Biochemist: The target is the membrane iron-sulfur containing protein FtrD-like domain-containing protein from a Nitrospirota bacterium.

Target sequence: MRLISLSILSILLLTACAKKPAYPDAPVSGKTITIDTKALKEEAPVFYSMRHKGKKIDFFVVKMKGEVQSYFDACAKCYPEKLGYRADKQYVICRKCGIRYSIESLKTGFGSCYPIALRGKTEGNRYLIDKKSVIEGEKLF

Starting nanobody: QVQLQESGGGLVQPGGSLRLSCAASGTISNSILLGWYRQAPGKERELVASILLSGSAYYAESVEGRFTISRDNVKNTLYLQMNSLKPEDTAMYYCRDFLTDSWGQGTQVTVSS

A model of the two together, with the target as the first chain:
């Protein structure tokens, strides 16, 4: 599985360089997406997909200075291209326009291609995102 | 170009309420994201609330439960209802259209006894 999976993934990446990767399904329980905050590393975005009426809505979560934040994998300008972001060290990079944004700046920055904030709440060791909040971003995808 | 104009600011006592409006001279009804920012003296401008075309809203933690953002896509207007106002809400408030990177000139909110 490990070697075969890596080989298959490598071949797919070579053939789909202009496409974004597939992300794991968001951990849905009832009406809520629940993410273990202890599994999140500082400045290391984790991407998820949630299916709604045949559409995948992508988002990511990231821990910054101990605070968990969540964002749609889309911005107000480039969302029609359906490409989202990639993570690179302490940056997220818009796959369409190539602009790099530091993860530290995601909450406070003014740039036109910053990822759109997604509402979530920390409760103990869990970060909770309402499914309705994700679905409300479906036009971004 | 979209021109944005805020109104509704003023002086209010702690615990009071204000409703800000942002009128647009162009088309903001199709903008996927609109928002309110504020800037207090000596501080950086910060996002207060944003709202998707769908009506989904995001709020800064400092205002959650007290402020409500809304948009009227027919009237081309963005609103911010501010309840339970505190002295730390004192700031110049700006509306923004994220699609066009347009900003209003701002409206002052002052919360003081």
């Amino acid at each position: 599985m490990r070697l075969i999976s890596l080989s298959i993934l490598s071949i797919l990446l070579l053939t789909a360089c202009a496409k974004k990767p597939a992300y794991p399904d968001a951990p849905v329980s009832g009406k809520t997406i629940t993410i273990d905050t202890k599994a999140l590393k500082e400045e290391a975005p984790v991407f998820y997909s949630m299916r709604h009426k045949g559409k995948k809505i992508d988002f990511f979560v990231v821990k910054m200075k101990g605070e968990v934040q969540s964002y749609f994998d889309a911005c107000a300008k480039c969302y029609p291209e359906k490409l989202g972001y990639r993570a690179d060290k302490q940056y997220v990079i818009c796959r369409k326009c190539g602009i790099r944004y530091s993860i530290e700046s995601l909450k406070t920055g003014f740039g036109s291609c910053y990822p759109i904030a997604l509402r979530g709440k920390t409760e103990g060791n869990r970060y909770l995102i309402d499914k309705k909040s994700v679905i409300e971003g479906e036009k971004l995808f | 170009q979209v021109q944005l104009q805020e109104s509704g600011g003023g002086l209010v006592q702690p615990g009071g309420s204000l409703r800000l409006s942002c009128a647009a001279s162009g088309t903001i009804s199709n903008s996927i994201l609109l928002g309110w920012y504020r800037q207090a003296p000596g501080k950086e401008r910060e996002l207060v609330a944003s709202i998707l075309l769908s009506g989904s809203a995001y709020y800064a933690e400092s205002v959650e439960g007290r402020f409500t953002i809304s948009r009227d896509n027919v009237k081309n207007t963005l609103y911010l209802q501010m309840n339970s106002l505190k002295p730390e809400d004192t700031a110049m408030y700006y509306c923004r259209d994220f699609l066009t990177d347009s900003w209003g000139q701002g409206t002052q909110v002052t919360v003081s006894s």

Structural biologist: All the structures and binding outcomes we discuss are computed predictions rather than measurements.

Biochemist: Numbering sequentially along each chain, the binder's Leu52 in CDR2 rests against the target's Ile116. Would the binder bind better or worse after L52F?

Structural biologist: Far worse, by prediction. No reliable binding pose emerges, perhaps because the rigid aromatic ring needs more room than leucine does.

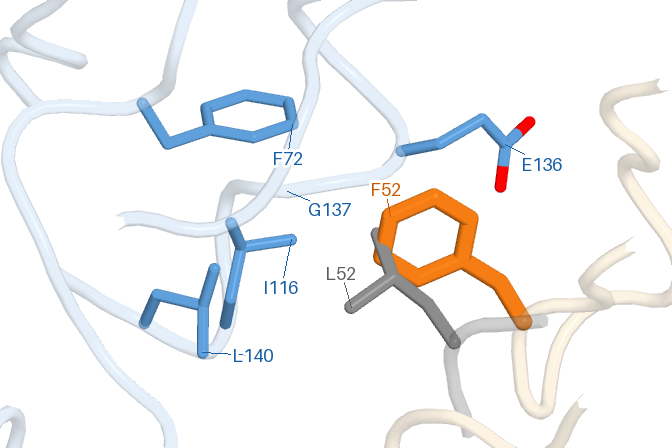
L52F is shown with the old side chain gray, the new one orange, and target residues Phe72, Ile116, Glu136, Gly137 and Leu140 blue. Dashes in these pictures mark polar contacts in a single prediction; the description keeps to bonds found in a majority of the models.

Biochemist: Arg96 in CDR3 hydrogen-bonds to the backbone of the target's Phe110. Could R96M boost binding?

Structural biologist: No, predicted binding stays level, so the starting design remains the running best. Methionine finds no steady partner, but the binder's Leu33 gains contact with target Ala76, and its Asp101 hydrogen-bonds to target Ser112. These may offset the lost bond.

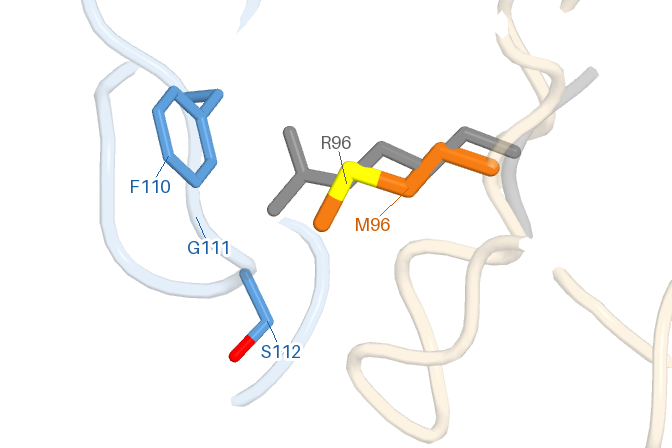
R96M is shown with target Phe110, Gly111 and Ser112.

Biochemist: Tyr58 in CDR2 lies against the target's Ala117. Should I expect Y58N to boost binding?

Structural biologist: Yes, a boost is predicted, and Y58N joins the running best. Asparagine hydrogen-bonds to the Ala117 backbone, and binder Leu33 picks up target Ala76. A short amide probably suits this accessible backbone better than a large ring.

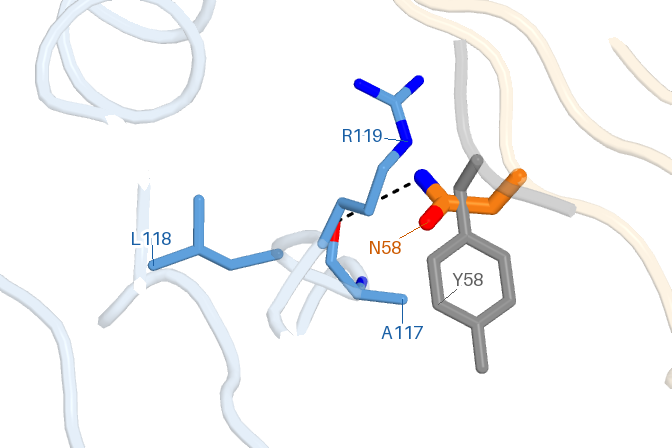
Y58N is shown with target Ala117, Leu118 and Arg119.

Biochemist: In that design, Asp101 in CDR3 sits against the target's Ser112. Can you tell me whether D101G damages the interface?

Structural biologist: Yes, binding is expected to suffer, so aspartate stays. Glycine makes no lasting contact. Removing the side chain probably costs the fit against Ser112 and may loosen the loop.

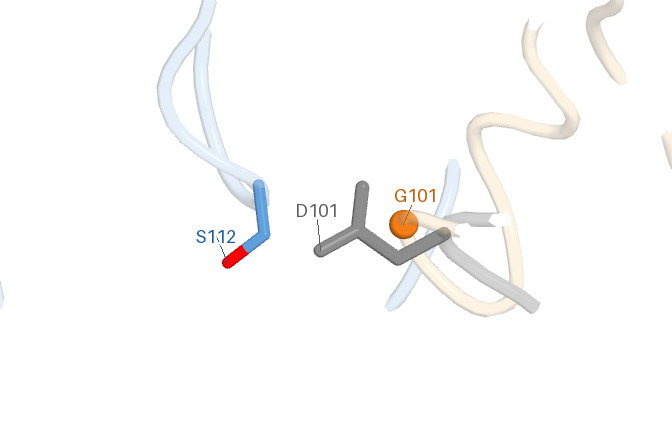
D101G is shown with target Ser112.

Biochemist: Ala57 in CDR2 uses its backbone to hydrogen-bond to the target's Arg119. Does A57M weaken the interaction?

Structural biologist: Yes, the modelled interaction weakens greatly, and the mutation is dropped. Met57 only grazes Arg119. The longer side chain may shift the backbone out of bonding position, so even a backbone contact can depend on side-chain size.

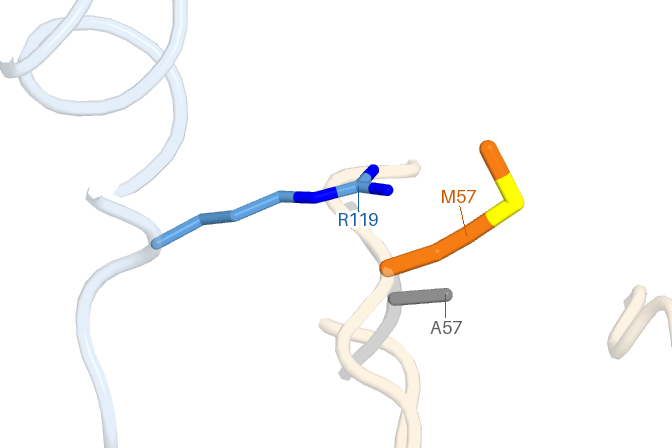
A57M is shown with target Arg119.

Biochemist: Back to the binder's Arg96 and its bond to the target's Phe110 backbone. Does R96W help or hurt?

Structural biologist: It hurts badly in the prediction. Tryptophan loses that bond and just brushes target Ser112. The binder's Asp101 and Phe98 backbone gain hydrogen bonds to Ser112, and Asp101 forms a salt bridge with target Lys77, but these don't rescue it. Since flexible methionine is tolerated, I suspect the bulky ring distorts the fit.

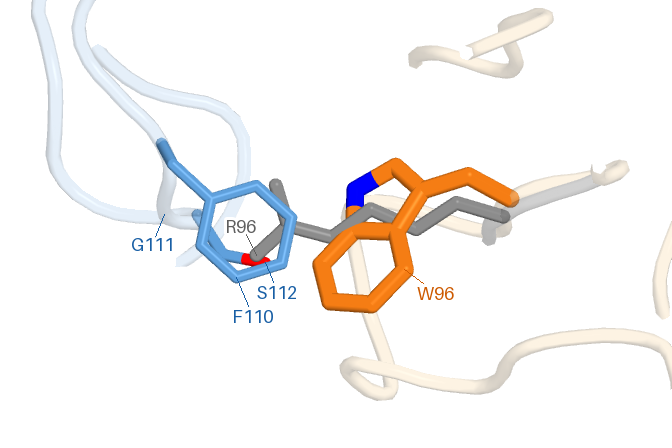
R96W is shown with target Phe110, Gly111 and Ser112.

Biochemist: Ile32 in CDR1 nestles against the target's Ala76, Tyr79 and Leu140. Would binding be better or worse after I32F?

Structural biologist: Much worse, the prediction suggests, with no dependable pose. That hydrophobic patch may fit isoleucine too closely to accept a different shape.

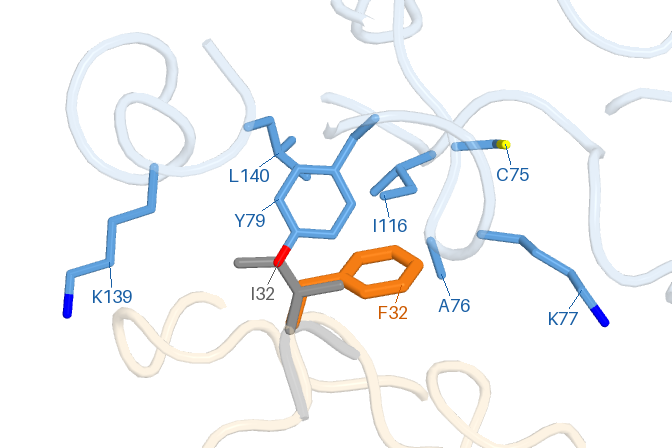
I32F is laid onto the earlier design's pose, near target residues including Ala76, Tyr79 and Leu140.

Biochemist: Ser54 in CDR2 touches the target's Glu136 and hydrogen-bonds to its backbone. Could S54T strengthen binding?

Structural biologist: No, computed binding is about level, and serine stays. Threonine makes both contacts, presumably because it keeps the hydroxyl and has room for its extra methyl group.

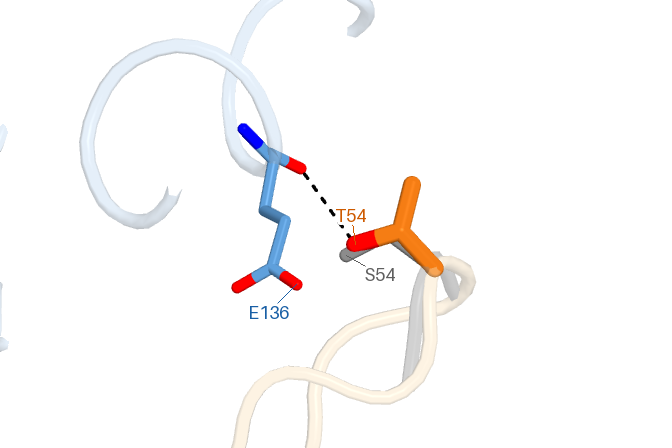
S54T is shown with target Glu136.

Biochemist: The running best still has Arg96 bonded to the target's Phe110 backbone. Should I expect a boost from R96G?

Structural biologist: No, expect a steep decline. The binder can't be placed with confidence. Taken with methionine and tryptophan, this suggests that a long, flexible side chain matters more here than the charge or hydrogen bond.

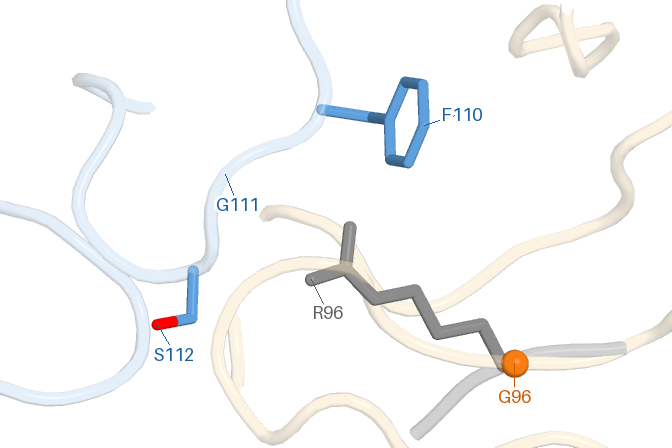
R96G is laid onto the earlier design's pose, beside target Phe110, Gly111 and Ser112.

Biochemist: Leu99 in CDR3 only skims the target's Ala76 and Lys77. Can you tell me whether L99I damages the interface?

Structural biologist: Yes, predicted binding suffers severely, and no convincing pose remains. Such faint contacts don't explain the loss. Branching next to the backbone might alter the loop's shape.

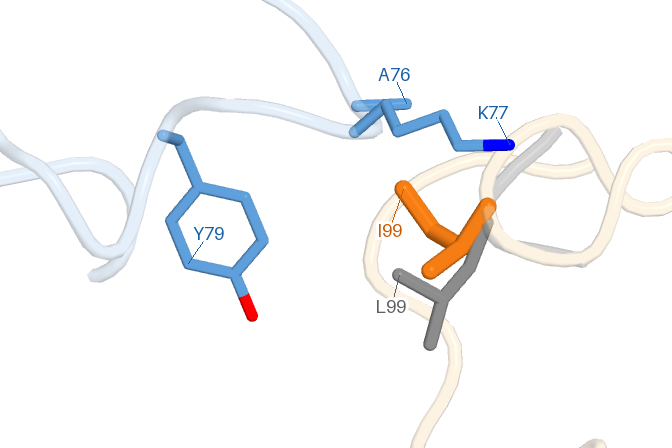
L99I is laid onto the earlier design's pose, beside target Ala76, Lys77 and Tyr79.

Biochemist: This round returns to binder Ile32, against target Ala76, Tyr79 and Leu140. Does I32L weaken the interaction?

Structural biologist: Yes, it is predicted to weaken sharply, leaving the pose uncertain. Leucine matches isoleucine in size and is similarly hydrophobic, so the position of the branch probably matters.

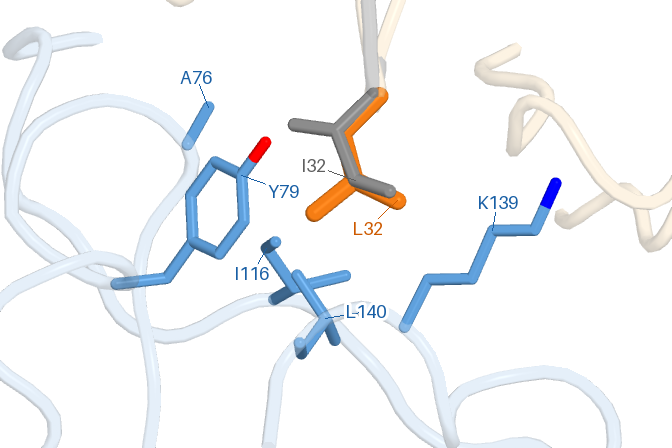
I32L is laid onto the earlier design's pose, near target residues including Ala76, Tyr79 and Leu140.

Biochemist: Binder Leu99 still has just its light touch on target Ala76 and Lys77. Does L99E help or hurt?

Structural biologist: It helps predicted binding, and joins Y58N in the running best. Glutamate lies against the target's Tyr79 and hydrogen-bonds to it, although binder Leu52 eases away from target Ile116. Like leucine, glutamate has no branch next to the backbone, and its carboxylate probably adds a good partner for the tyrosine hydroxyl.

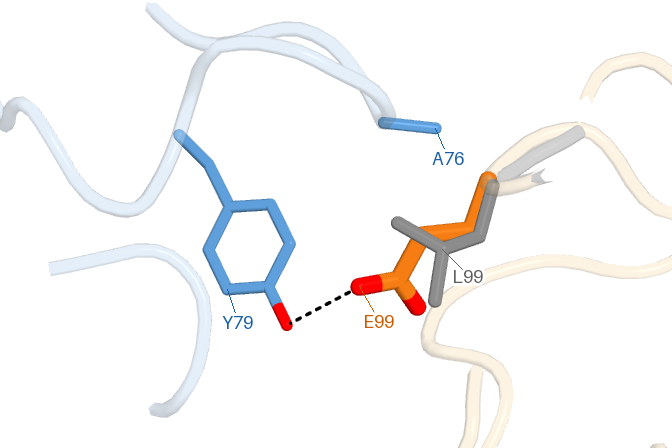
L99E is shown with target Ala76 and Tyr79.

Biochemist: Now binder Leu52 only brushes the target's Phe72, Ile116, Glu136, Gly137 and Leu140. Would binding be better or worse after L52A?

Structural biologist: Far worse, as modelled, with no trustworthy pose. Leucine may fill a hollow through many light contacts, with alanine too small and phenylalanine too bulky.

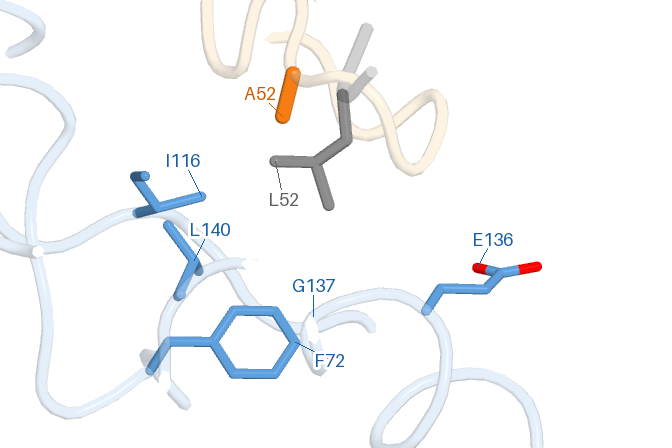
L52A is shown with target Phe72, Ile116, Glu136, Gly137 and Leu140.

Biochemist: With Glu99 in place, the binder's Ile32 still meets target Ala76, Tyr79 and Leu140. Could I32L boost binding in this setting?

Structural biologist: No, predicted binding again falls steeply, without a reliable pose. The apparent need for isoleucine's shape survives the new bond to Tyr79.

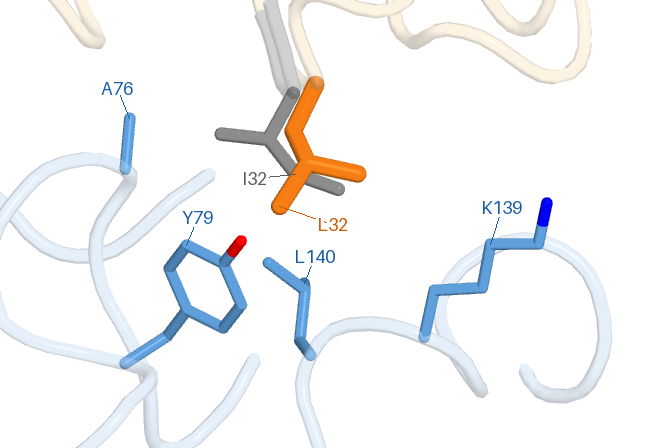
I32L is shown with target Ala76, Tyr79, Lys139 and Leu140.

Biochemist: Binder Ser54 still hydrogen-bonds to the target's Glu136 backbone. Should I expect S54L to boost binding?

Structural biologist: No, expect little change, so the running best stands. Leucine trades that bond for packing against target Glu136, Glu138 and Lys139. Binder Ile32 gains target Lys139, binder Leu52 settles against target Phe72, and binder Ser56 bonds to Glu136 through its backbone instead of its side chain. The gains and losses may simply cancel.

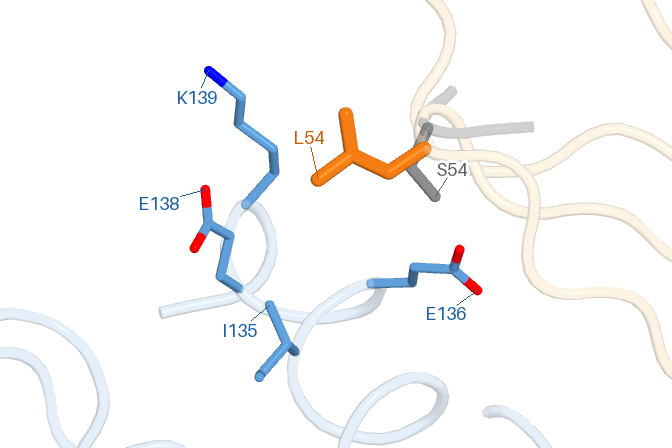
S54L is shown with target Ile135, Glu136, Glu138 and Lys139.

Biochemist: Which design comes out best overall?

Structural biologist: Y58N/L99E, which is predicted to bind far better than the start and has a confidently modelled interface.

Final sequence: QVQLQESGGGLVQPGGSLRLSCAASGTISNSILLGWYRQAPGKERELVASILLSGSANYAESVEGRFTISRDNVKNTLYLQMNSLKPEDTAMYYCRDFETDSWGQGTQVTVSS

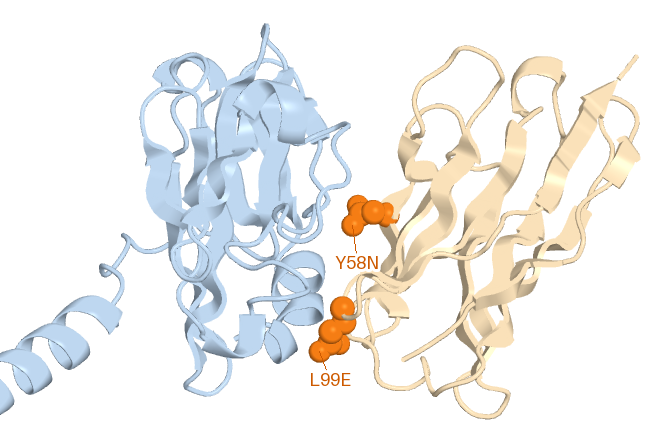
The final complex is shown with the target pale blue, the binder pale orange and the Y58N/L99E side chains as orange spheres.

Biochemist: So what does this target want from a binder?

Structural biologist: The predictions favor closely fitted hydrophobic contacts. The binder's Ile32 and Leu33 cover the target's Ala76, Tyr79, Ile116 and Leu140, with binder Leu52 alongside, while framework Tyr37 and Trp103 meet target Phe110. Binder position 96, also beside Phe110, suits a long, flexible side chain such as arginine or methionine.

They also favor well-placed polar partners: Asn58 for the target's Ala117 backbone, Glu99 for its Tyr79, Ser56 for its Glu136, Asp101 for its Ser112, and both Glu64 and the Ala57 backbone for its Arg119. Binder position 54 is forgiving, accepting serine, threonine or leucine. The binder changes to avoid are reshaping Ile32, resizing Leu52, adding bulk at 57, and placing tryptophan at 96, isoleucine at 99, or glycine at 96 or 101.